# Nanobody design against a UspA domain-containing protein

Target, a UspA domain-containing protein: MTEQQAHRFERGTDGPKVIVAGVDGSDSSLRAAAYAAGLARRQGALLAIVYVQPVLAGGAALGAPVADTTEEIAQDLAAQIRESMERIKGIFDIRWEFHTFRGDPYNGLVKAADDLTADAVVVGASEQAGHRFVGSVAVRLVKAGRWPVTVVP

Starting nanobody: EVQLVESGGGLVQPGGSLRLSCAASGFTFKYYVLAWFRQAPGKEREGVSGIRISRGRTYYADSVKGRFTISSDNAKNTVYLQMNSLRPEDTAVYYCARGNPTNILILAPEGQQYWGKGTLVTVSS

Computed backbone of the complex, before any changes:
């Protein structure tokens, strides 16, 4: 009986085909999207920028009602990202999409990564009181162990 | 570098008026939310008014509605707070702040990422 030659898994010869970048409007999340755009360009991958819309009954806790809708906020964020992508269009061409999901940031990002068949997930560092750190979303994504995760400072 | 520079504070009599200015730089003004906060001695910083630049949408604390008006001059990257019918309880250091484009807690300090140094407003006889 002839033994078939063992086929070794080749690490690093193929890059991701779909890169999910989670954004929440923070400066670090936008830097993460820019970093992911660079990766997507070099790999010939699709950049899927994902915003998870919070599900809030309202922001009136401070005595001033929140008049903005989550849809208007998502549209404005998409416009900001589109304008940034247009600025770099003359330098390099990137296939990209903007997606919205609803829910809490972690579960929404997991669902997005599943639905989009992500090969990698990129998120920004969390920021509190001027300090950057690896936040709970990033830690939870790493612990889930389902995707390579990059945290961008 | 994000910078927010307030001006226009001073001493004014009760019933008087002042206009505060916040000159902003280091970011694309139209995508952001700017807000005024104030802090009186011994008190916590509280939201006063805010504006979502892209929509021109304004927000006011109940204590200042009808007396204060927030506006912006997008060509100058500047936000104004017109304060009318001033009262002694309006005495405070006034701060300009910027939140993320997705911020929905416009008048909450924890929704803000950058702060100016503040300008003092004193309302006294």
């Amino acid at each position: 009986m002839t033994e078939q030659q063992a086929h070794r898994f080749e690490r690093g010869t193929d890059g991701p085909k779909v890169i999910v970048a989670g954004v929440d409007g923070s400066d670090s999340s936008l830097r993460a999207a820019a970093y992911a755009a660079g990766l997507a360009r070099r790999q010939g991958a699709l950049l899927a920028i994902v915003y998870v819309q919070p599900v809030l009954a309202g922001g009136a806790a401070l005595g001033a009602p929140v008049a903005d809708t989550t849809e208007e906020i998502a549209q404005d964020l998409a416009a900001q990202i589109r304008e940034s992508m247009e600025r770099i269009k003359g330098i390099f061409d990137i296939r990209w999409e903007f997606h919205t999901f609803r829910g809490d940031p972690y579960n929404g990002l997991v669902k997005a990564a599943d639905d989009l068949t992500a090969d990698a997930v990129v998120v920004g560092a969390s920021e509190q009181a001027g300090h950057r750190f690896v936040g709970s979303v990033a830690v939870r994504l790493v612990k889930a162990g389902r995707w390579p995760v990059t945290v961008v400072p | 570098e994000v910078q927010l520079v307030e001006s226009g504070g001073g001493l004014v009599q009760p019933g008087g008026s002042l206009r505060l200015s916040c000159a902003a730089s280091g970011f694309t003004f139209k995508y952001y939310v700017l807000a005024w906060f104030r802090q009186a001695p011994g008190k916590e910083r509280e939201g006063v008014s805010g504006i979502r630049i892209s929509r021109g949408r304004t927000y006011y604390a109940d204590s200042v509605k009808g007396r204060f008006t927030i506006s912006s001059d997008n060509a100058k990257n500047t936000v104004y707070l017109q304060m009318n019918s001033l009262r002694p309880e309006d005495t405070a250091v006034y701060y300009c702040a910027r939140g993320n484009p997705t911020n929905i807690l416009i008048l909450a300090p924890e929704g803000q990422q950058y702060w100016g140094k503040g300008t003092l407003v004193t309302v006294s006889s």

Residues are numbered sequentially along each chain, without an antibody numbering scheme. The site took in a helical stretch of the target from Glu72 to Glu83, the segment from Asp24 to Asp27, and nearby Tyr51 and Leu56. In the starting design, the binder's CDR1 lay against the helix around Gln80, CDR2 faced Glu72 and Asp76, and CDR3 reached toward Gly25 and Asp27.

All structures and binding outcomes described here were computed, and none was measured. Each step changed the binder and was compared with the parent sequence, meaning the best design up to that point.

## Step 1: Tyr31→Met

Tyr31 in CDR1 rested on target Ala79, Gln80 and Glu83 and hydrogen-bonded to Glu83. With methionine there, predicted binding was greatly reduced, and the parent was kept.

Met31 touched only Gln80, and the pose shifted. Binder Thr28 and Tyr32 gained hydrogen bonds to target Asp27, but binder Arg98 lost its salt bridge to that residue. A flexible chain probably covered the helix less well than a flat ring.

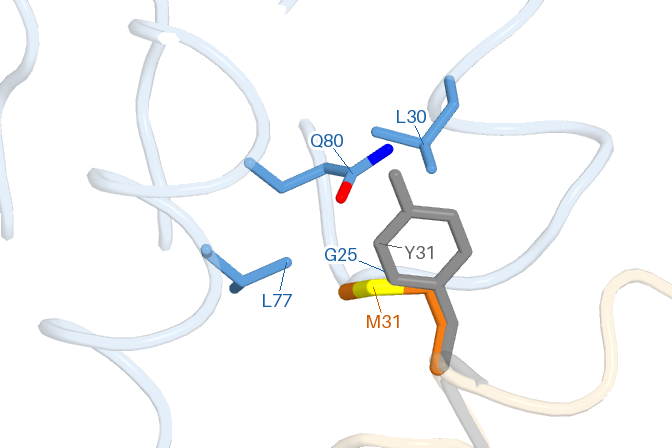
Tyr31→Met near target Leu30, Leu77 and Gln80, with the old binder laid onto the new pose (old side chain gray, new one orange, target residues blue). These views use one predicted model apiece and draw its polar contacts as dashes; a bond that most other predictions lack is treated as absent in the text.

## Step 2: Pro101→Asp

Pro101 in CDR3, which sat against target Gly25, became aspartate. The variant ranked far worse and was dropped.

No reliable binding pose emerged. The change likely put a negative charge too close to target Asp76, while also removing proline's restraint on the loop.

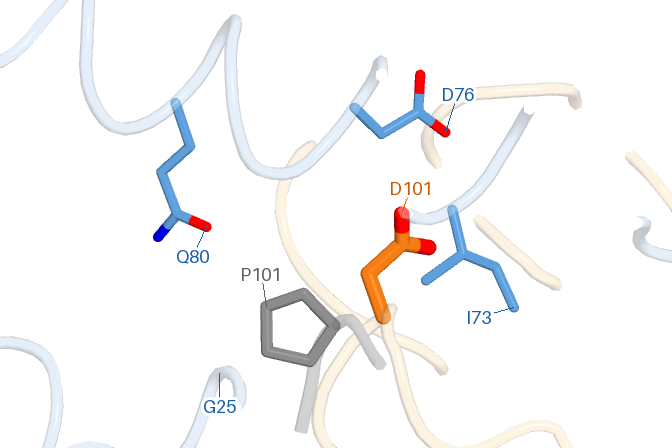
Pro101→Asp laid onto the parent's pose, near target Gly25, Ile73, Asp76 and Gln80.

## Step 3: Ser54→Asp

Ser54 in CDR2 formed a hydrogen bond with target Asp76. Replacing it with aspartate was computed to be strongly unfavorable, so serine stayed.

The binder could not be placed with confidence. A hydroxyl can donate a hydrogen bond to a carboxylate, whereas a second carboxylate would be expected to repel it.

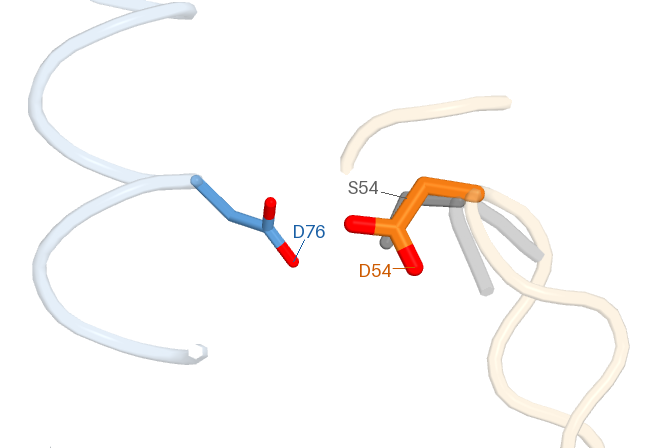
Ser54→Asp beside target Asp76, with the variant laid onto the parent's pose.

## Step 4: Asn100→His

Asn100 in CDR3 lay against target Gly25 and Ser26. Histidine in its place sharply reduced predicted binding and was not retained.

His100 kept the contact with Ser26 but lost Gly25, while binder Tyr32 gained a hydrogen bond to target Asp27. The ring may have been too bulky to sit so close to the target backbone.

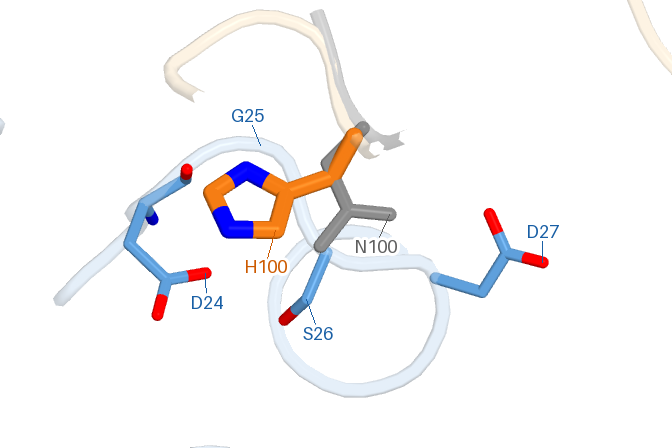
Asn100→His beside target Asp24, Gly25, Ser26 and Asp27.

## Step 5: Arg98→Tyr

Arg98 in CDR3 formed a salt bridge with target Asp27 and was changed to tyrosine. This design ranked worse, leaving the parent in place.

Tyr98 still reached Asp27 through a hydrogen bond, and binder Asn100 and Gln113 picked up contacts along the same target segment. These neutral interactions apparently did not make up for the lost charge pair.

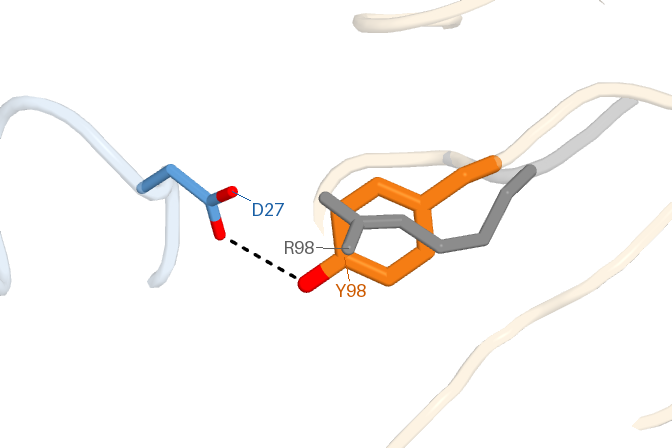
Arg98→Tyr beside target Asp27.

## Step 6: Arg55→Glu

Arg55 in CDR2 lay along target Glu72, hydrogen-bonded to its backbone and formed a salt bridge with Asp76. Glutamate here greatly reduced predicted binding, and arginine was kept.

The variant had no dependable pose. Reversing the charge between these acidic target residues most likely turned attraction into repulsion.

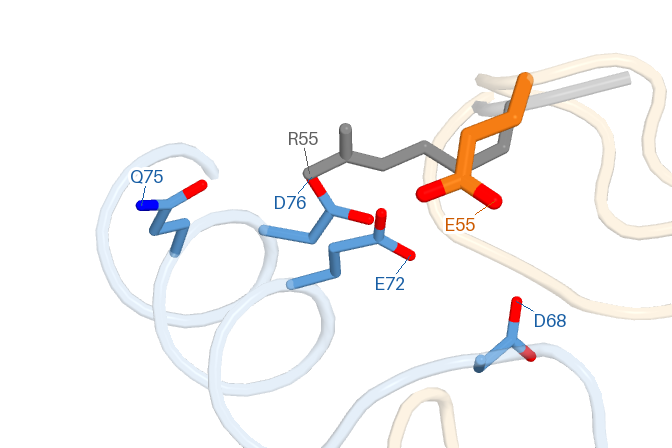
Arg55→Glu laid onto the parent's pose, near target Asp68, Glu72, Gln75 and Asp76.

## Step 7: Arg52→Ala, Arg98→Tyr and Leu107→Met

Arg52 in CDR2 rested on target Ile73, while in CDR3 Arg98 paired with target Asp27 and Leu107 touched target Leu62. Changing them to alanine, tyrosine and methionine, respectively, gave a design that ranked far worse and was set aside.

Its placement on the target was uncertain. Arg98→Tyr had been unfavorable alone, and removing another positive charge from an acidic site may have deepened the loss. The effect of Met107 could not be separated.

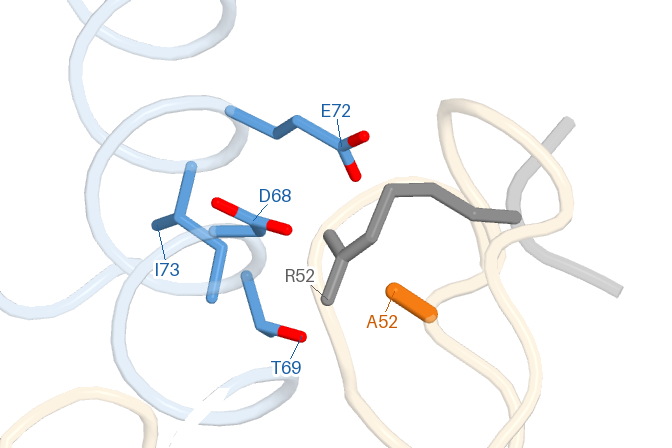
Arg52→Ala near target Asp68, Thr69, Glu72 and Ile73.

## Step 8: Ser54→Ala, Arg98→Tyr and Pro101→Glu

Alanine replaced Ser54, the hydrogen-bond partner of target Asp76. Tyrosine replaced Arg98, which paired with target Asp27, and glutamate replaced Pro101, next to target Gly25. The combination was computed to be strongly unfavorable and was discarded.

No trustworthy pose was found. Glu101 may have met the same repulsion proposed for Asp101, though the other changes also removed polar interactions.

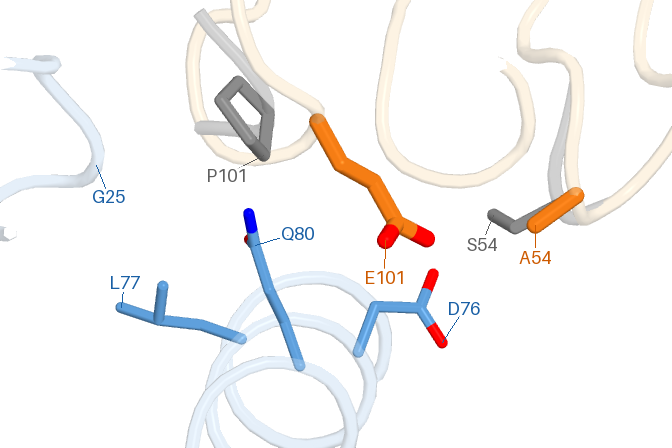
Pro101→Glu and Ser54→Ala laid onto the parent's pose, near target Gly25, Asp76, Leu77 and Gln80.

## Step 9: Lys30→Arg, Arg57→Ile and Ala108→Val

Lys30 in CDR1 and Arg57 in CDR2 formed salt bridges with target Glu83 and Glu72, respectively, and Ala108 in CDR3 grazed target Leu62. With arginine, isoleucine and valine at these positions, predicted binding fell steeply. The parent stood.

Arg30 preserved the bridge to Glu83, but Ile57 only brushed target Asp68 and Glu72, and Val108 hardly reached target Ala64. Binder Leu107 moved from target Leu62 to Pro65. Losing the Arg57 bridge was a plausible cause, although it was not tested alone.

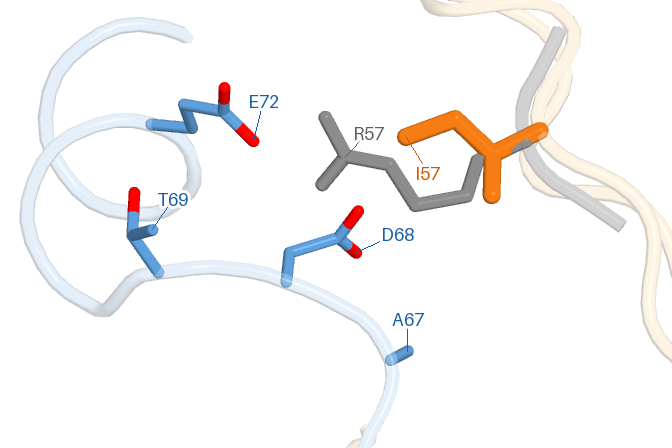
Arg57→Ile near target Ala67, Asp68, Thr69 and Glu72.

## Step 10: Pro101→Arg

Pro101, the CDR3 residue against target Gly25, was changed to arginine. The design ranked worse and was not carried forward.

Arg101 touched target Gly25, Leu30 and Gln80 and hydrogen-bonded to Gln80. However, the pose shifted: binder Tyr31 came off target Ala79 and Glu83, and binder Arg55 lost its bond to the Glu72 backbone. The long side chain seems to have gained contacts by displacing its neighbors.

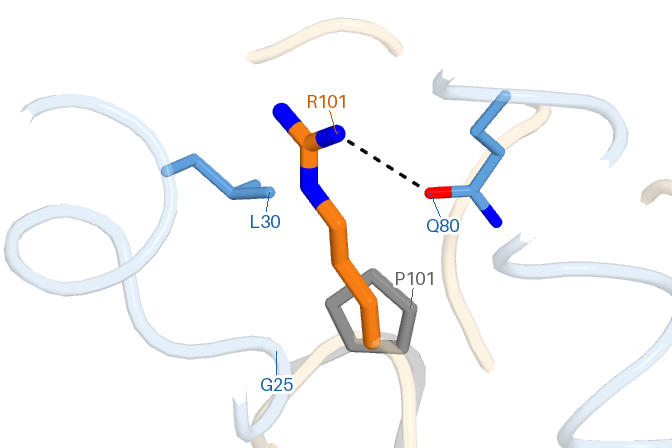
Pro101→Arg with target Gly25, Leu30 and Gln80.

## Step 11: Tyr31→Ile and Arg52→Val

Isoleucine replaced Tyr31, which covered target Ala79, Gln80 and Glu83, and valine replaced Arg52, which rested on target Ile73. Predicted binding was much reduced, and neither change was kept.

The model gave no reliable pose. These short, branched side chains probably lacked the reach of the originals, and either could have been responsible.

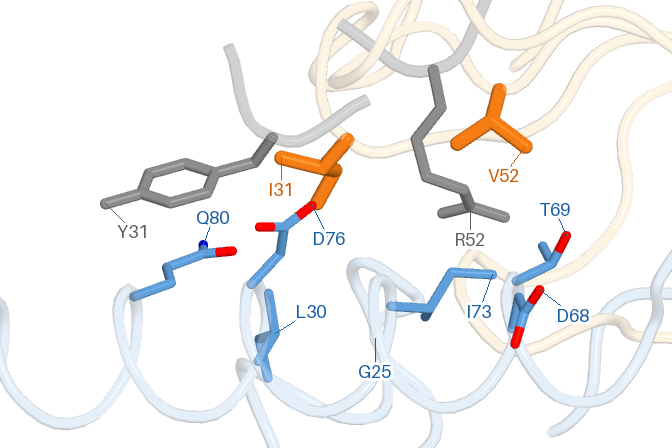
Tyr31→Ile and Arg52→Val near target residues including Asp68, Ile73, Asp76 and Gln80.

## Step 12: Gln112→Tyr

Gln112 in CDR3 had no consistent contact with the target. Changing it to tyrosine improved predicted binding, and this variant became the parent sequence.

Tyr112 made no consistent target contact either, and binder Leu107 lost its contact with target Leu62. The contacts did not explain the gain.

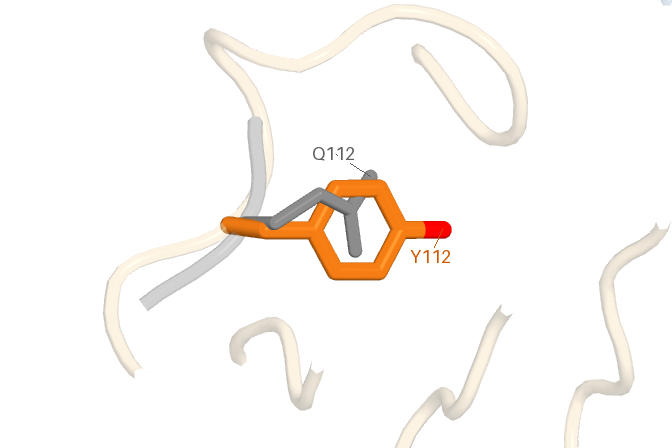
Gln112→Tyr, with no target residue close enough to be drawn.

## Step 13: Arg52→Lys and Pro101→Arg

In this parent, Arg52 lay against target Asp68 and formed a salt bridge with it, while Pro101 still touched target Gly25. Lysine at 52 together with arginine at 101 ranked far worse, so the parent was retained.

The binder's position could not be modelled confidently. Arg101 had already been unfavorable alone, and lysine may have been an imperfect substitute for arginine's broader charged group.

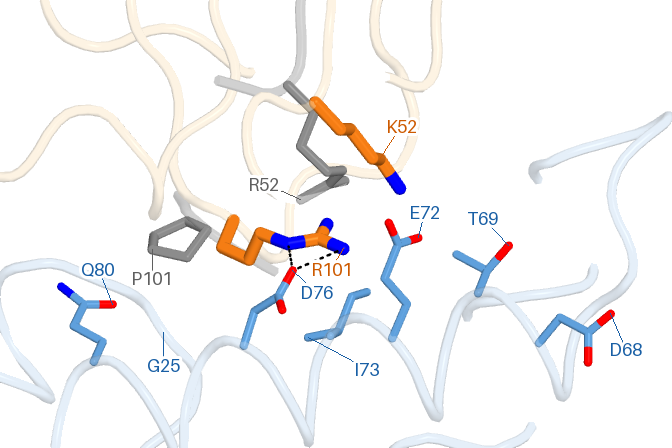
Pro101→Arg and Arg52→Lys near target residues including Gly25, Asp68, Glu72 and Asp76.

## Step 14: Tyr31→Phe, Pro101→Val and Ile104→His

Tyr31 now rested on target Gln80 and Glu83, with a hydrogen bond to the latter. In CDR3, Pro101 touched target Gly25, and Ile104 only skimmed target Ala64 and Ile73. Substituting phenylalanine, valine and histidine, respectively, was computed to be favorable, and all were carried into a new parent.

Phe31 covered target Ala79, Gln80 and Glu83 without the hydrogen bond. Val101 settled against target Asp76 and Leu77, and His104 against target Leu56. Binder Arg55 gained a salt bridge to target Glu72, while binder Asn100 left target Ser26. Closer packing probably helped, but no single change could be credited.

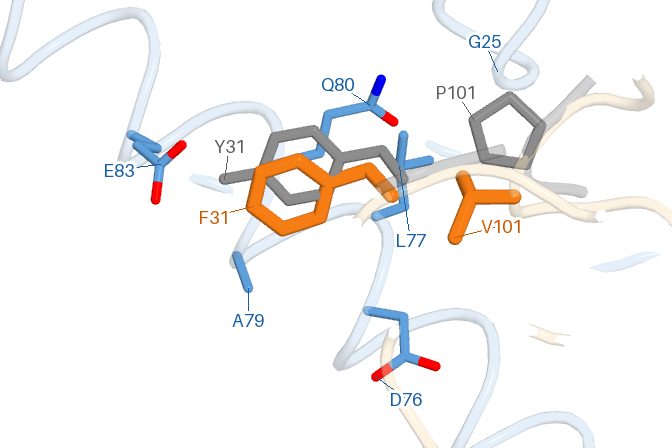
Tyr31→Phe and Pro101→Val near target Gly25, Asp76, Leu77, Ala79, Gln80 and Glu83.

## Step 15: Phe31→Tyr and Val101→Tyr

Phe31, lying across target Ala79, Gln80 and Glu83, reverted to tyrosine. Val101, against target Asp76 and Leu77, also became tyrosine. Predicted binding was greatly reduced, and the parent was kept.

Tyr31 regained the hydrogen bond to Glu83 but lost Ala79. Tyr101 hydrogen-bonded to Asp76 but lost Leu77, and the bonds from binder Tyr32 to Gln80 and binder Ser54 to Asp76 disappeared. Since earlier parents had accommodated Tyr31, crowding at 101 was the likelier explanation, though it was not isolated.

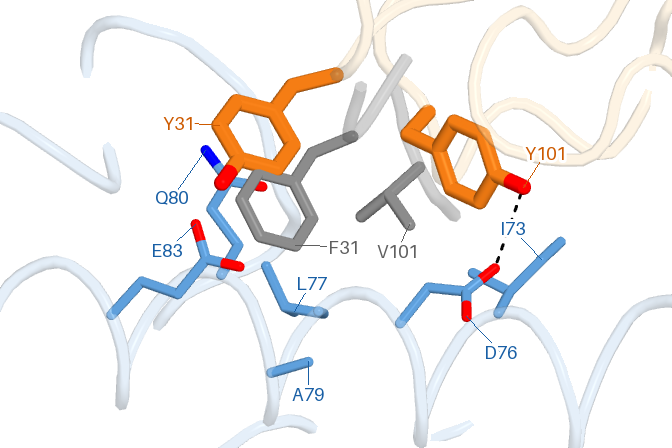
Phe31→Tyr and Val101→Tyr near target Ile73, Asp76, Leu77, Ala79, Gln80 and Glu83.

## Step 16: Phe31→Val, Tyr59→Trp and His104→Phe

Valine replaced Phe31 on the target helix, tryptophan replaced Tyr59 in CDR2, which hydrogen-bonded to target Asp68, and phenylalanine replaced His104 on target Leu56. The result ranked far worse and was dropped.

Val31 reached only target Gln80, Trp59 touched Asp68 without the hydrogen bond, and Phe104 stayed on Leu56. Binder Arg52 gained a salt bridge to target Asp76 as binder Arg55 lost its bridge to Glu72. The reduced coverage at 31 echoed Met31 and may have contributed.

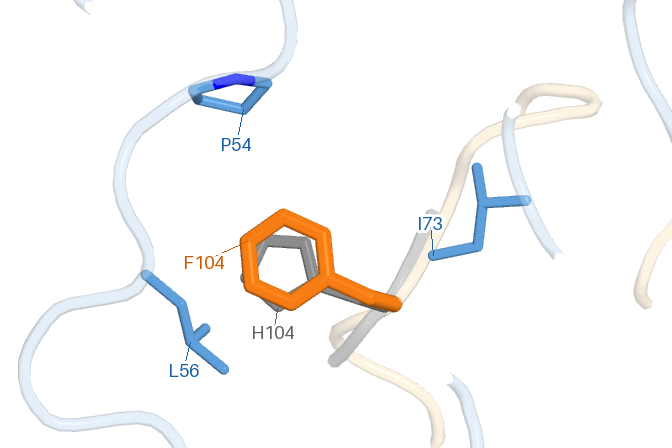
His104→Phe near target Pro54, Leu56 and Ile73.

## Step 17: Ser54→Tyr and Asn100→Ala

Ser54, hydrogen-bonded to target Asp76, became tyrosine, and Asn100, against target Gly25, became alanine. Predicted binding improved, and both changes were kept.

Tyr54 lay on target Asp76 and Ala79, and Ala100 maintained the contact with Gly25. Binder Arg55 lost its salt bridge to target Glu72. The ring may have added useful helix coverage while alanine fitted the tight space by Gly25, but their contributions were not separated.

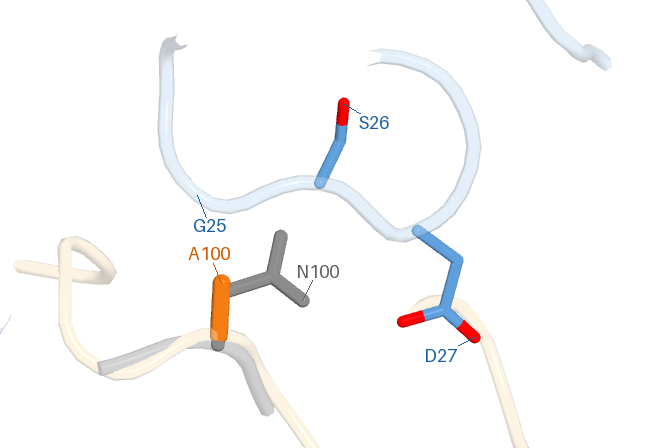
Asn100→Ala beside target Gly25, Ser26 and Asp27.

## The resulting design

The design from step 17 was the best overall. It ranked far better than the start and had a confidently predicted interface, carrying Tyr31→Phe, Ser54→Tyr, Asn100→Ala, Pro101→Val, Ile104→His and Gln112→Tyr.

Final nanobody: EVQLVESGGGLVQPGGSLRLSCAASGFTFKFYVLAWFRQAPGKEREGVSGIRIYRGRTYYADSVKGRFTISSDNAKNTVYLQMNSLRPEDTAVYYCARGAVTNHLILAPEGYQYWGKGTLVTVSS

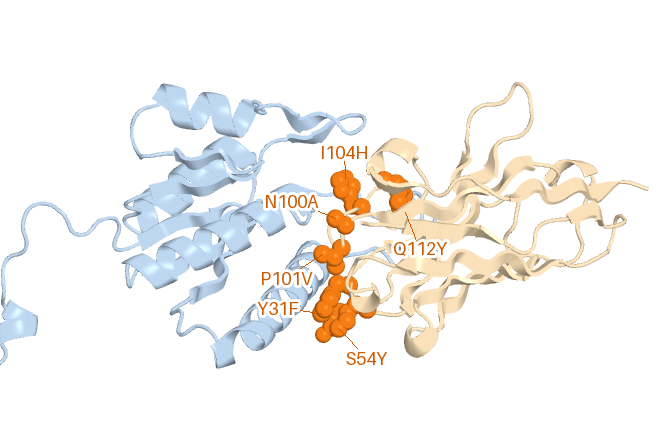
The whole final complex, with the target pale blue, the binder pale orange and the side chains that differ from the start as orange spheres.

## What this target wants from a binder

The predictions favored positive charges facing the target's acidic residues. In the final model, binder Lys30 paired with Glu83, Arg55 with Asp76, Arg57 with Glu72 and Arg98 with Asp27. Single changes supported arginine at 55 and 98 most directly, and every variant that replaced Arg52 also ranked worse, though always alongside other changes.

Along the target helix, the predictions favored an aromatic ring at binder position 31, over Ala79, Gln80 and Glu83, and the best design placed another at 54. In CDR3 they favored compact residues at 100 and 101, with alanine against Gly25 and valine against Leu77. His104 covered target Leu56. The final choices at all these positions came from combined changes, while Tyr112 helped alone for reasons the contacts left unclear. Binder Tyr32, Thr102 and Tyr114 were never varied, but hydrogen-bonded to target Gln80, the Asp24 backbone and Asp27, respectively.

The predictions disfavored acidic side chains at binder positions 54, 55 and 101, bulky ones at 100 and 101, and nonaromatic ones at 31. New hydrogen bonds were no guarantee of better predicted binding, particularly when established contacts were lost along the way.